User: The target is an excisionase-family DNA binding domain protein from Caldicellulosiruptor acetigenus: MEIINLQKQREKIKRATYNIEEIAKLLGVSYKLASKLVHSKGFPKIQIGRRILVPKDLFWDWLKTNPEIKI
The starting antibody Fv, numbered sequentially along each chain, is: VH: EVQLVQSGAEVKKPGESLKISCKGSGYDFTKHEYGWVRQMPGKGLEWMGFIRPRSDEINYAPSFQGQVTISADKSISTAYLQWSSLKASDTAMYYCARGYSDSSDDFIYSWGQGTLVTVSS VL: DIQMTQSPSSLSASVGDRVTITCRASQSISNFLAWYQQKPGKAPKLLIYAASTLQSGVPSRFSGSGSGTDFTLTISSLQPEDFATYYCQQRYKTPDTFGQGTKVEIK

Co-folded model of the target and the binder:
């Protein structure tokens, strides 16, 4: 029972989040640069296992308050 | 199925340097994570760390930090494990291990054949 | 670091027996748990990932269960080719620790 619920919950989180490749596309930067940004302290992210996921709403809010991005 | 091909067995003396390799083929090298696993004679598997060539992210298990160097050369689809000064206690089988770096299924699905490293005086 | 404790460390069983191997994590790892089989002189082979998902090409007599801290690998009817050492590995948090291994001998 619990295993099936955990897998469905992970899929929901995936749909509500961007991965690093999507962040790179949205910002128009290289994957390497996007990865540095997402791993930086203060960037809005969820860590699930070894995976880093970026909540869509939090990313856009973060952009509004961070007009100059330093990596 | 894509195989990871590791460099051949090595016989070394304490204090010597060594760099062993793990070459991927058939898949995009940069979409994967490459880990290293030590197995000392008659012992279990030990996770050493990994590299993600696409982002240049490198991670070491604490007991291996400063003991080895993990690197990769994207131009030849090859990951490396390197010692600057071998010790007799480095005698072991070393496996490279390939996982998917951006998958929801976070596991190792491919292993190299292993490289036996023997360090003796 | 997350410690992974397997039990038993070894076992002896007959062809056709049901074999159960357990793996306990020192903290919750959700379902980020894999099982590997290693035969003497060979590289490990993936059997189960995400705690319960059977890898392609692995016989259906292998199954995995559990989540959180307690996990089980089951071989429903042991075959002669199943003698090997079995390892669990967590990939929830680095370093990606392995269990100590369980050696299965056929007798």
């Amino acid at each position: 029972m619990e295993i099936i619920n955990l897998q469905k919950q992970r899929e929901k989180i995936k749909r509500a989040t961007y991965n690093i490749e999507e962040i790179a596309k949205l910002l128009g930067v290289s994957y390497k640069l996007a990865s540095k940004l997402v791993h930086s302290k203060g960037f809005p992210k969820i860590q699930i296992g070894r995976r880093i996921l970026v909540p869509k709403d939090l990313f856009w809010d973060w952009l509004k308050t961070n007009p100059e991005i330093k990596i | 199925e894509v195989q990871l091909v590791q460099s051949g067995a090595e016989v070394k003396k304490p204090g010597e340097s060594l760099k062993i390799s793990c070459k991927g083929s058939g898949y995009d090298f940069t979409k994967h994570e490459y880990g290293w696993v030590r197995q000392m004679p008659g012992k279990g598997l030990e996770w050493m760390g990994f590299i993600r060539p696409r982002s240049d992210e490198i991670n070491y298990a604490p007991s291996f930090q400063g003991q080895v160097t993990i690197s990769a050369d994207k131009s030849i689809s090859t990951a490396y494990l390197q010692w600057s000064s071998l010790k007799a206690s480095d005698t072991a089988m070393y496996y490279c291990a390939r996982g998917y770096s951006d998958s929801s299924d976070d596991f190792i699905y491919s292993w190299g054949q292993g490289t036996l490293v023997t360090v003796s005086s | 670091d997350i410690q992974m404790t397997q039990s038993p460390s070894s076992l002896s069983a007959s062809v056709g027996d049901r074999v159960t191997i357990t793996c306990r994590a020192s903290q919750s790892i959700s379902n980020f748990l894999a099982w590997y089989q290693q035969k003497p002189g060979k590289a490990p082979k993936l059997l189960i990932y995400a705690a319960s998902t059977l890898q392609s090409g692995v016989p259906s007599r292998f199954s995995g269960s559990g989540s959180g801290t307690d996990f089980t690998l089951t071989i429903s009817s042991l075959q002669p080719e199943d003698f090997a050492t079995y390892y669990c590995q967590q990939r929830y948090k680095t370093p990606d620790t392995f269990g100590q291994g369980t050696k299965v001998e056929i007798k």
Where do they meet?

Expert: The site spans a helical stretch around target R10, a strand-and-loop segment from I48 to L53, and E21 and Y31 on other helices. Target R50 forms salt bridges with heavy-chain E33 and D106 and light-chain D96. All structures and outcomes here are computed by structure prediction, not measured.

User: Do heavy-chain E33W and R52Y with light-chain Y92A and D96Y reduce predicted affinity?

Expert: Yes, they reduce it, and no reliable pose emerges. E33 in CDR-H1 and D96 in CDR-L3 both pair with target R50, while Y92 packs against target G49. Losing both acids probably outweighs removing R52's repulsion of that arginine.

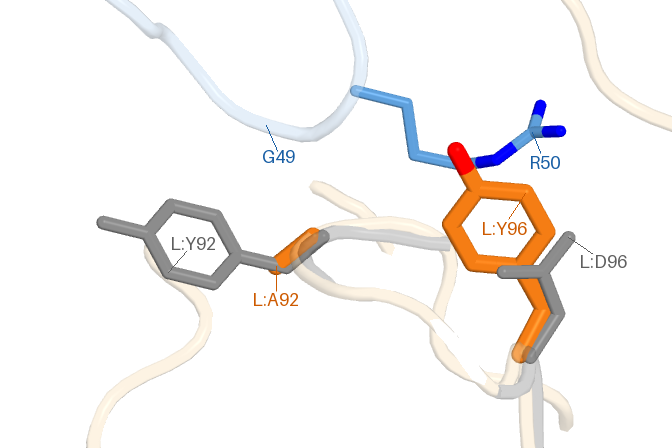
Light-chain Y92A and D96Y overlaid on the earlier pose near target G49 and R50, with old side chains gray, new ones orange and the target blue. Each close-up shows one of several predicted models, with close polar atoms joined by dashes; a bond that most other predictions lack is treated as absent in the text.

User: Would you keep or drop light-chain N31I with Y92F?

Expert: Either way; predicted binding hardly shifts, so the start stays. In CDR-L1, I31 trades a hydrogen bond to target R10 for packing on L6 and R10. F92 retains the backbone hydrogen bond to target R50, which needs no hydroxyl.

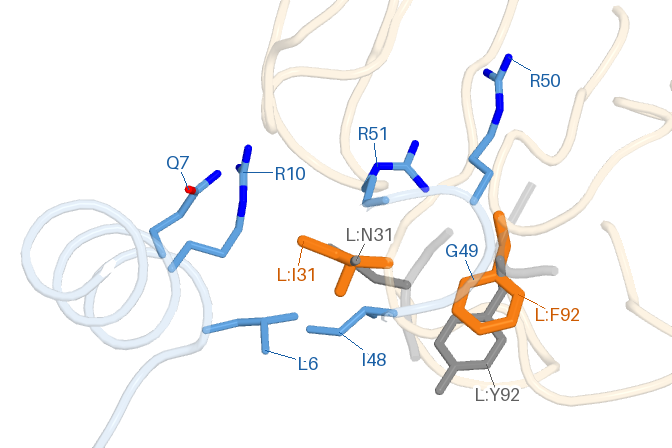
Light-chain N31I and Y92F beside target L6, R10 and I48 to R51.

User: Where does heavy-chain D102A with light-chain R91Y land relative to the running best?

Expert: Below it, with no dependable pose predicted. D102 in CDR-H3 only grazes target Y31 and R51. R91 in CDR-L3 packs against target R50 despite their like charges, and that packing may matter, but neither replacement is tested alone.

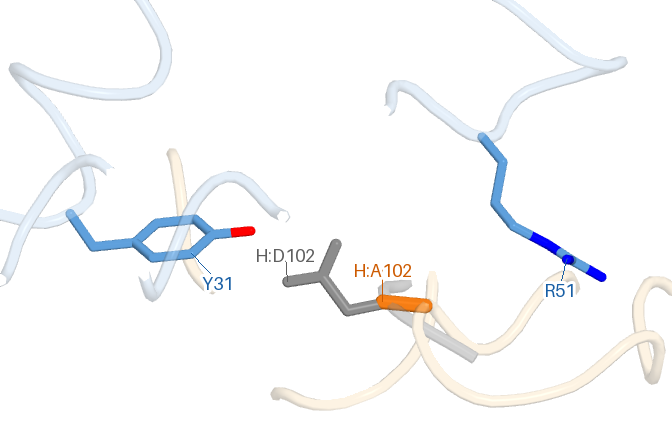
Heavy-chain D102A near target Y31 and R51.

User: Does light-chain K93N weaken or strengthen modelled binding?

Expert: Neither; it is about steady and is not carried forward. In this CDR-L3 position, lysine brushes target R50 and asparagine brushes G49 and R50, so there seems little to gain or lose.

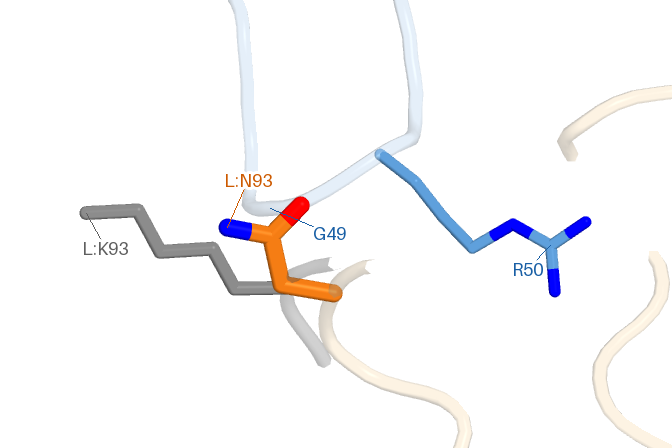
Light-chain K93N near target G49 and R50.

User: With heavy-chain R54Q and S103A plus light-chain F32V and T94R, is the binder predicted to become less sticky?

Expert: Yes, less sticky, and its placement becomes uncertain. Glutamine cannot maintain R54's salt bridge from CDR-H2 to target E21, and valine offers less surface than F32 against target R10, I48 and G49. R94 also puts positive charge near target R50. Any could contribute.

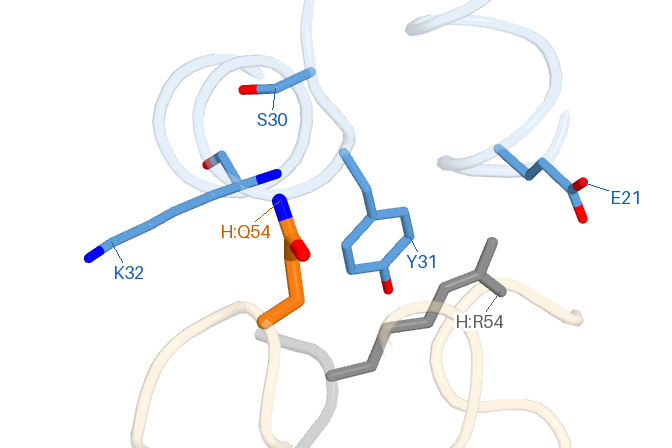
Heavy-chain R54Q near target E21, Y31 and K32.

User: In which direction do heavy-chain D102S, S104T and D105S with light-chain R91A push predicted binding?

Expert: Downward, without a trustworthy pose. CDR-H3 loses two acids lying loosely near target R51 and alters S104, which has a backbone hydrogen bond to target R10. Alanine gives up R91's packing. Less negative charge may suit this basic surface poorly.

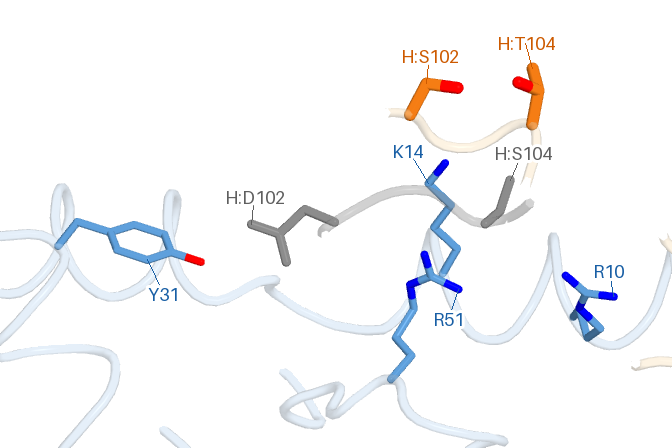
Heavy-chain D102S and S104T overlaid on the earlier pose near target R10, K14, Y31 and R51.

User: Does heavy-chain S101D reduce predicted affinity?

Expert: No, it raises it, and this design becomes the running best. The CDR-H3 serine has no stable contact, and aspartate only skims target Y31. Neighboring D102, however, gains packing on target N19 and a hydrogen bond to the E21 backbone, so the benefit may be indirect.

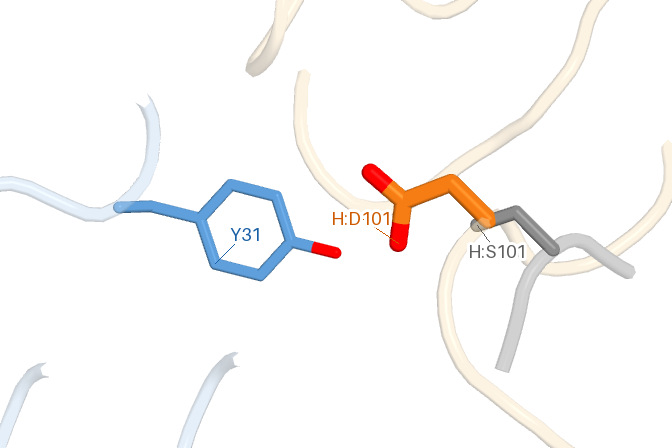
Heavy-chain S101D near target Y31.

User: Would you keep or drop heavy-chain S55V with light-chain T94L?

Expert: Drop the pair; predicted binding suffers. In CDR-H2, valine packs on target Y31 as serine does, and in CDR-L3, leucine makes fuller contact with target R50. Heavy-chain D56 stops packing on target K32, but D105 gains a salt bridge to R10, so the contacts leave the decline unexplained.

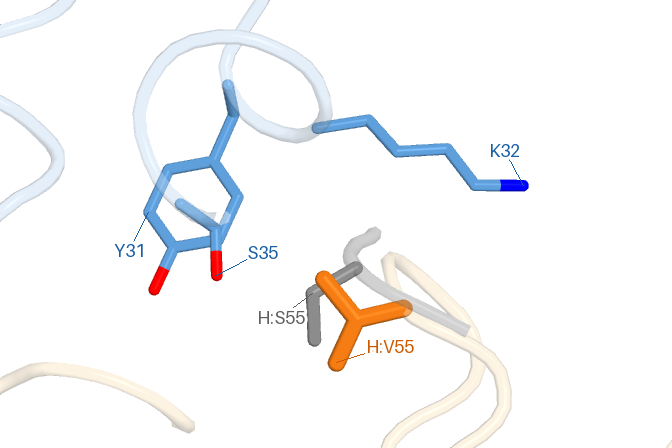
Heavy-chain S55V beside target Y31, K32 and S35.

User: Where does light-chain S30R with D96P land?

Expert: Far below the running best, with no convincing predicted pose. Arginine replaces a CDR-L1 serine that hydrogen-bonds to target R10, inviting repulsion. Proline removes the salt bridge to target R50 and may distort CDR-L3.

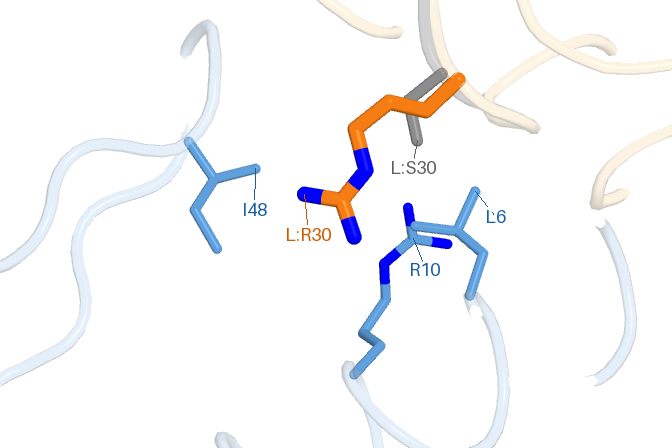
Light-chain S30R overlaid on the earlier pose near target L6, R10 and I48.

User: Do heavy-chain S103F and F107Y with light-chain S30W and T94L weaken or strengthen modelled binding?

Expert: They strengthen it, and all four carry forward in a shifted pose. In CDR-H3, S103 only grazes target R51, whereas F103 packs on R10, I13, I48, R51 and L53. W30 trades a hydrogen bond to target R10 for packing on L6, R10, I13 and I48. L94 rests on target R50, and Y107 makes no lasting contact. Heavy-chain D101 and D102 gain salt bridges to target R51 and K14, respectively. The rings plausibly cover a hydrophobic patch, though no replacement earns the credit alone.

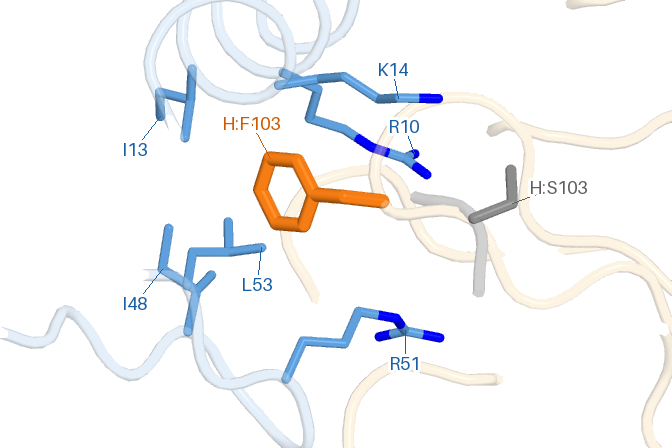
Heavy-chain S103F among target R10, I13, K14, I48, R51 and L53, with the old binder overlaid on the new pose.

User: With heavy-chain S55L and F103W plus light-chain A50Q and Y92M, is the binder predicted to become less sticky?

Expert: Yes, less sticky. W103 retains phenylalanine's contacts and adds target K14, L55 reaches target K32, and Q50 in CDR-L2 stays peripheral. But M92 loses a hydrogen bond to the target G49 backbone, while heavy-chain D102 and S104 lose their bonds to target K14 and Q7. The bulkier ring may displace its neighbors.

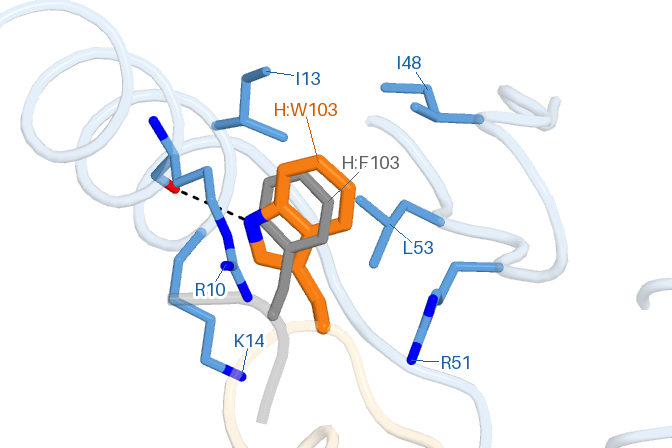
Heavy-chain F103W among target R10, I13, K14, I48, R51 and L53.

User: In which direction do light-chain W30F, Y92F, K93R and L94M push predicted binding?

Expert: Sharply downward. F30 merely brushes target L6, giving up tryptophan's broad packing. F92 loses the hydrogen bond to target G49, R93 loosens contact there, and M94 still meets R50. The smaller ring at 30 is a likely cause, though not isolated.

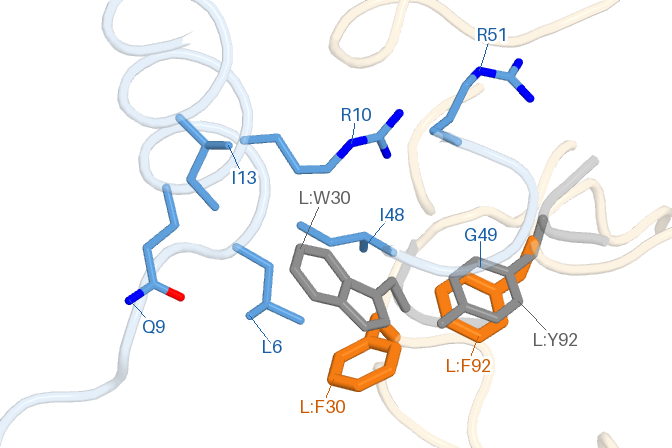
Light-chain W30F and Y92F near target L6, R10, I13, I48 and G49.

User: Do heavy-chain D56T, E57P and S104T with light-chain D96I reduce predicted affinity?

Expert: Yes, greatly, leaving no reliable pose. D56 and E57 in CDR-H2 have little target contact, but S104 lies against target Q7, E11 and K14, where a branched side chain may crowd. Isoleucine also removes D96's salt bridge to target R50.

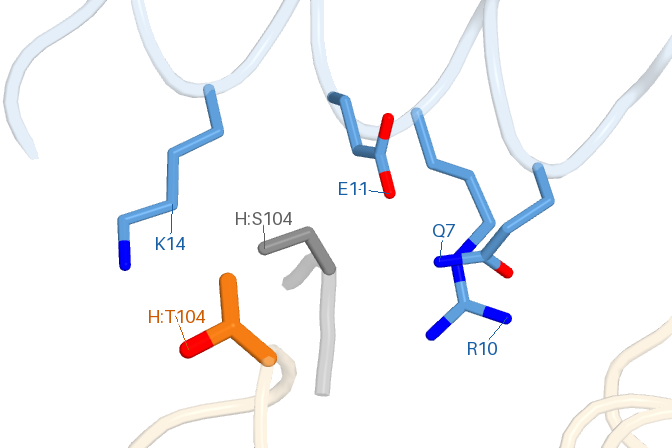
Heavy-chain S104T overlaid on the earlier pose near target Q7, R10, E11 and K14.

User: Would you keep or drop heavy-chain S55V with D56A?

Expert: Keep both; predicted binding improves. V55 preserves packing on target Y31, and A56 gives up only a faint touch on K32. Elsewhere in the heavy chain, D101 gains a salt bridge to target R50, R52 no longer crowds that like charge, and F103 reaches K14. Since S55V also appears in an earlier, weaker design, its effect may depend on context.

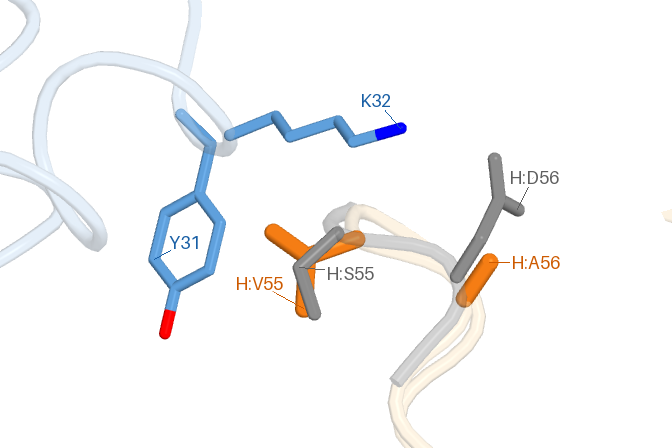
Heavy-chain S55V and D56A near target Y31 and K32.

User: Where does heavy-chain D102W land?

Expert: Below the running best in the predictions. Tryptophan packs on target K14, N19 and E22 but forfeits aspartate's salt bridge to K14, and neighboring F103 and S104 lose contact with that lysine. Charge pairing appears more useful here than bulk.

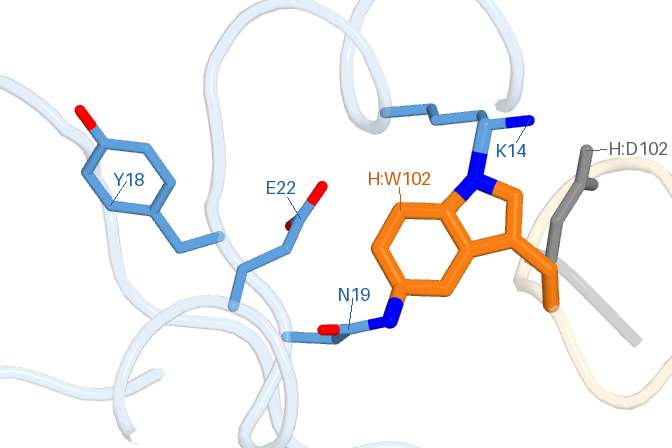
Heavy-chain D102W near target K14, Y18, N19 and E22.

User: Does heavy-chain D102P with light-chain F32I weaken or strengthen modelled binding?

Expert: It weakens it greatly. P102 loses the salt bridge to target K14, and I32 keeps contact with target R10 but not R51. Heavy-chain F103 also comes away from R10, and D101 from R50, suggesting that CDR-H3 is disturbed.

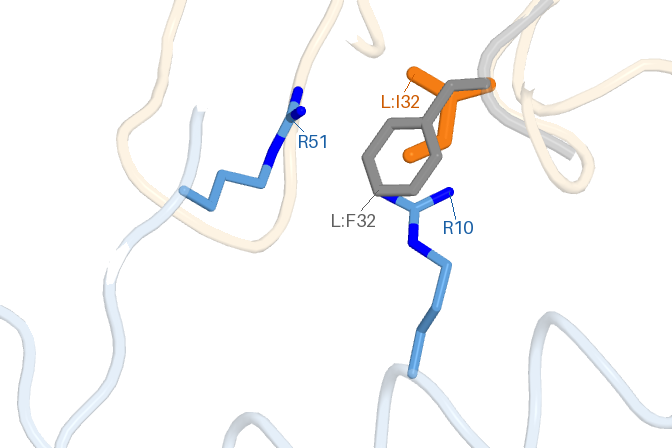
Light-chain F32I near target R10 and R51.

User: Which design is best overall?

Expert: The one with heavy-chain S55V, D56A, S101D, S103F and F107Y and light-chain S30W and T94L. It is predicted to bind far better than the start, with moderate confidence in its interface: VH: EVQLVQSGAEVKKPGESLKISCKGSGYDFTKHEYGWVRQMPGKGLEWMGFIRPRVAEINYAPSFQGQVTISADKSISTAYLQWSSLKASDTAMYYCARGYDDFSDDYIYSWGQGTLVTVSS VL: DIQMTQSPSSLSASVGDRVTITCRASQSIWNFLAWYQQKPGKAPKLLIYAASTLQSGVPSRFSGSGSGTDFTLTISSLQPEDFATYYCQQRYKLPDTFGQGTKVEIK

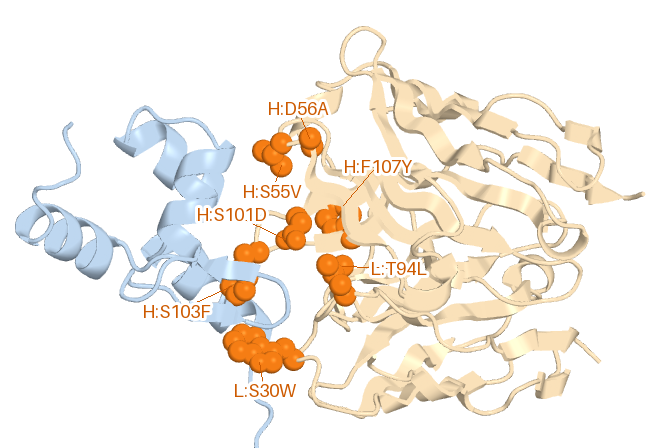
The final complex, with the target pale blue, the binder pale orange and changed side chains as orange spheres.

User: What does this target want from a binder?

Expert: The predictions favor aromatic rings over its hydrophobic patch, with acids on the surrounding positive charges. Heavy-chain F103 and light-chain W30 cover target I13, I48 and their neighbors. Light-chain F32 packs on target R10 and R51, and Y92 holds the G49–R50 loop.

Heavy-chain E33 and D101 and light-chain D96 pair with target R50. Heavy-chain D101 and D106 engage R51, D102 meets K14, and basic R54 complements target E21.

The predictions disfavor trading heavy-chain D102 for bulk. Designs that replace light-chain R91 or D96, shrink W30 or F32, swap heavy-chain S104 for threonine, or introduce loop prolines also fare worse, though always alongside other replacements.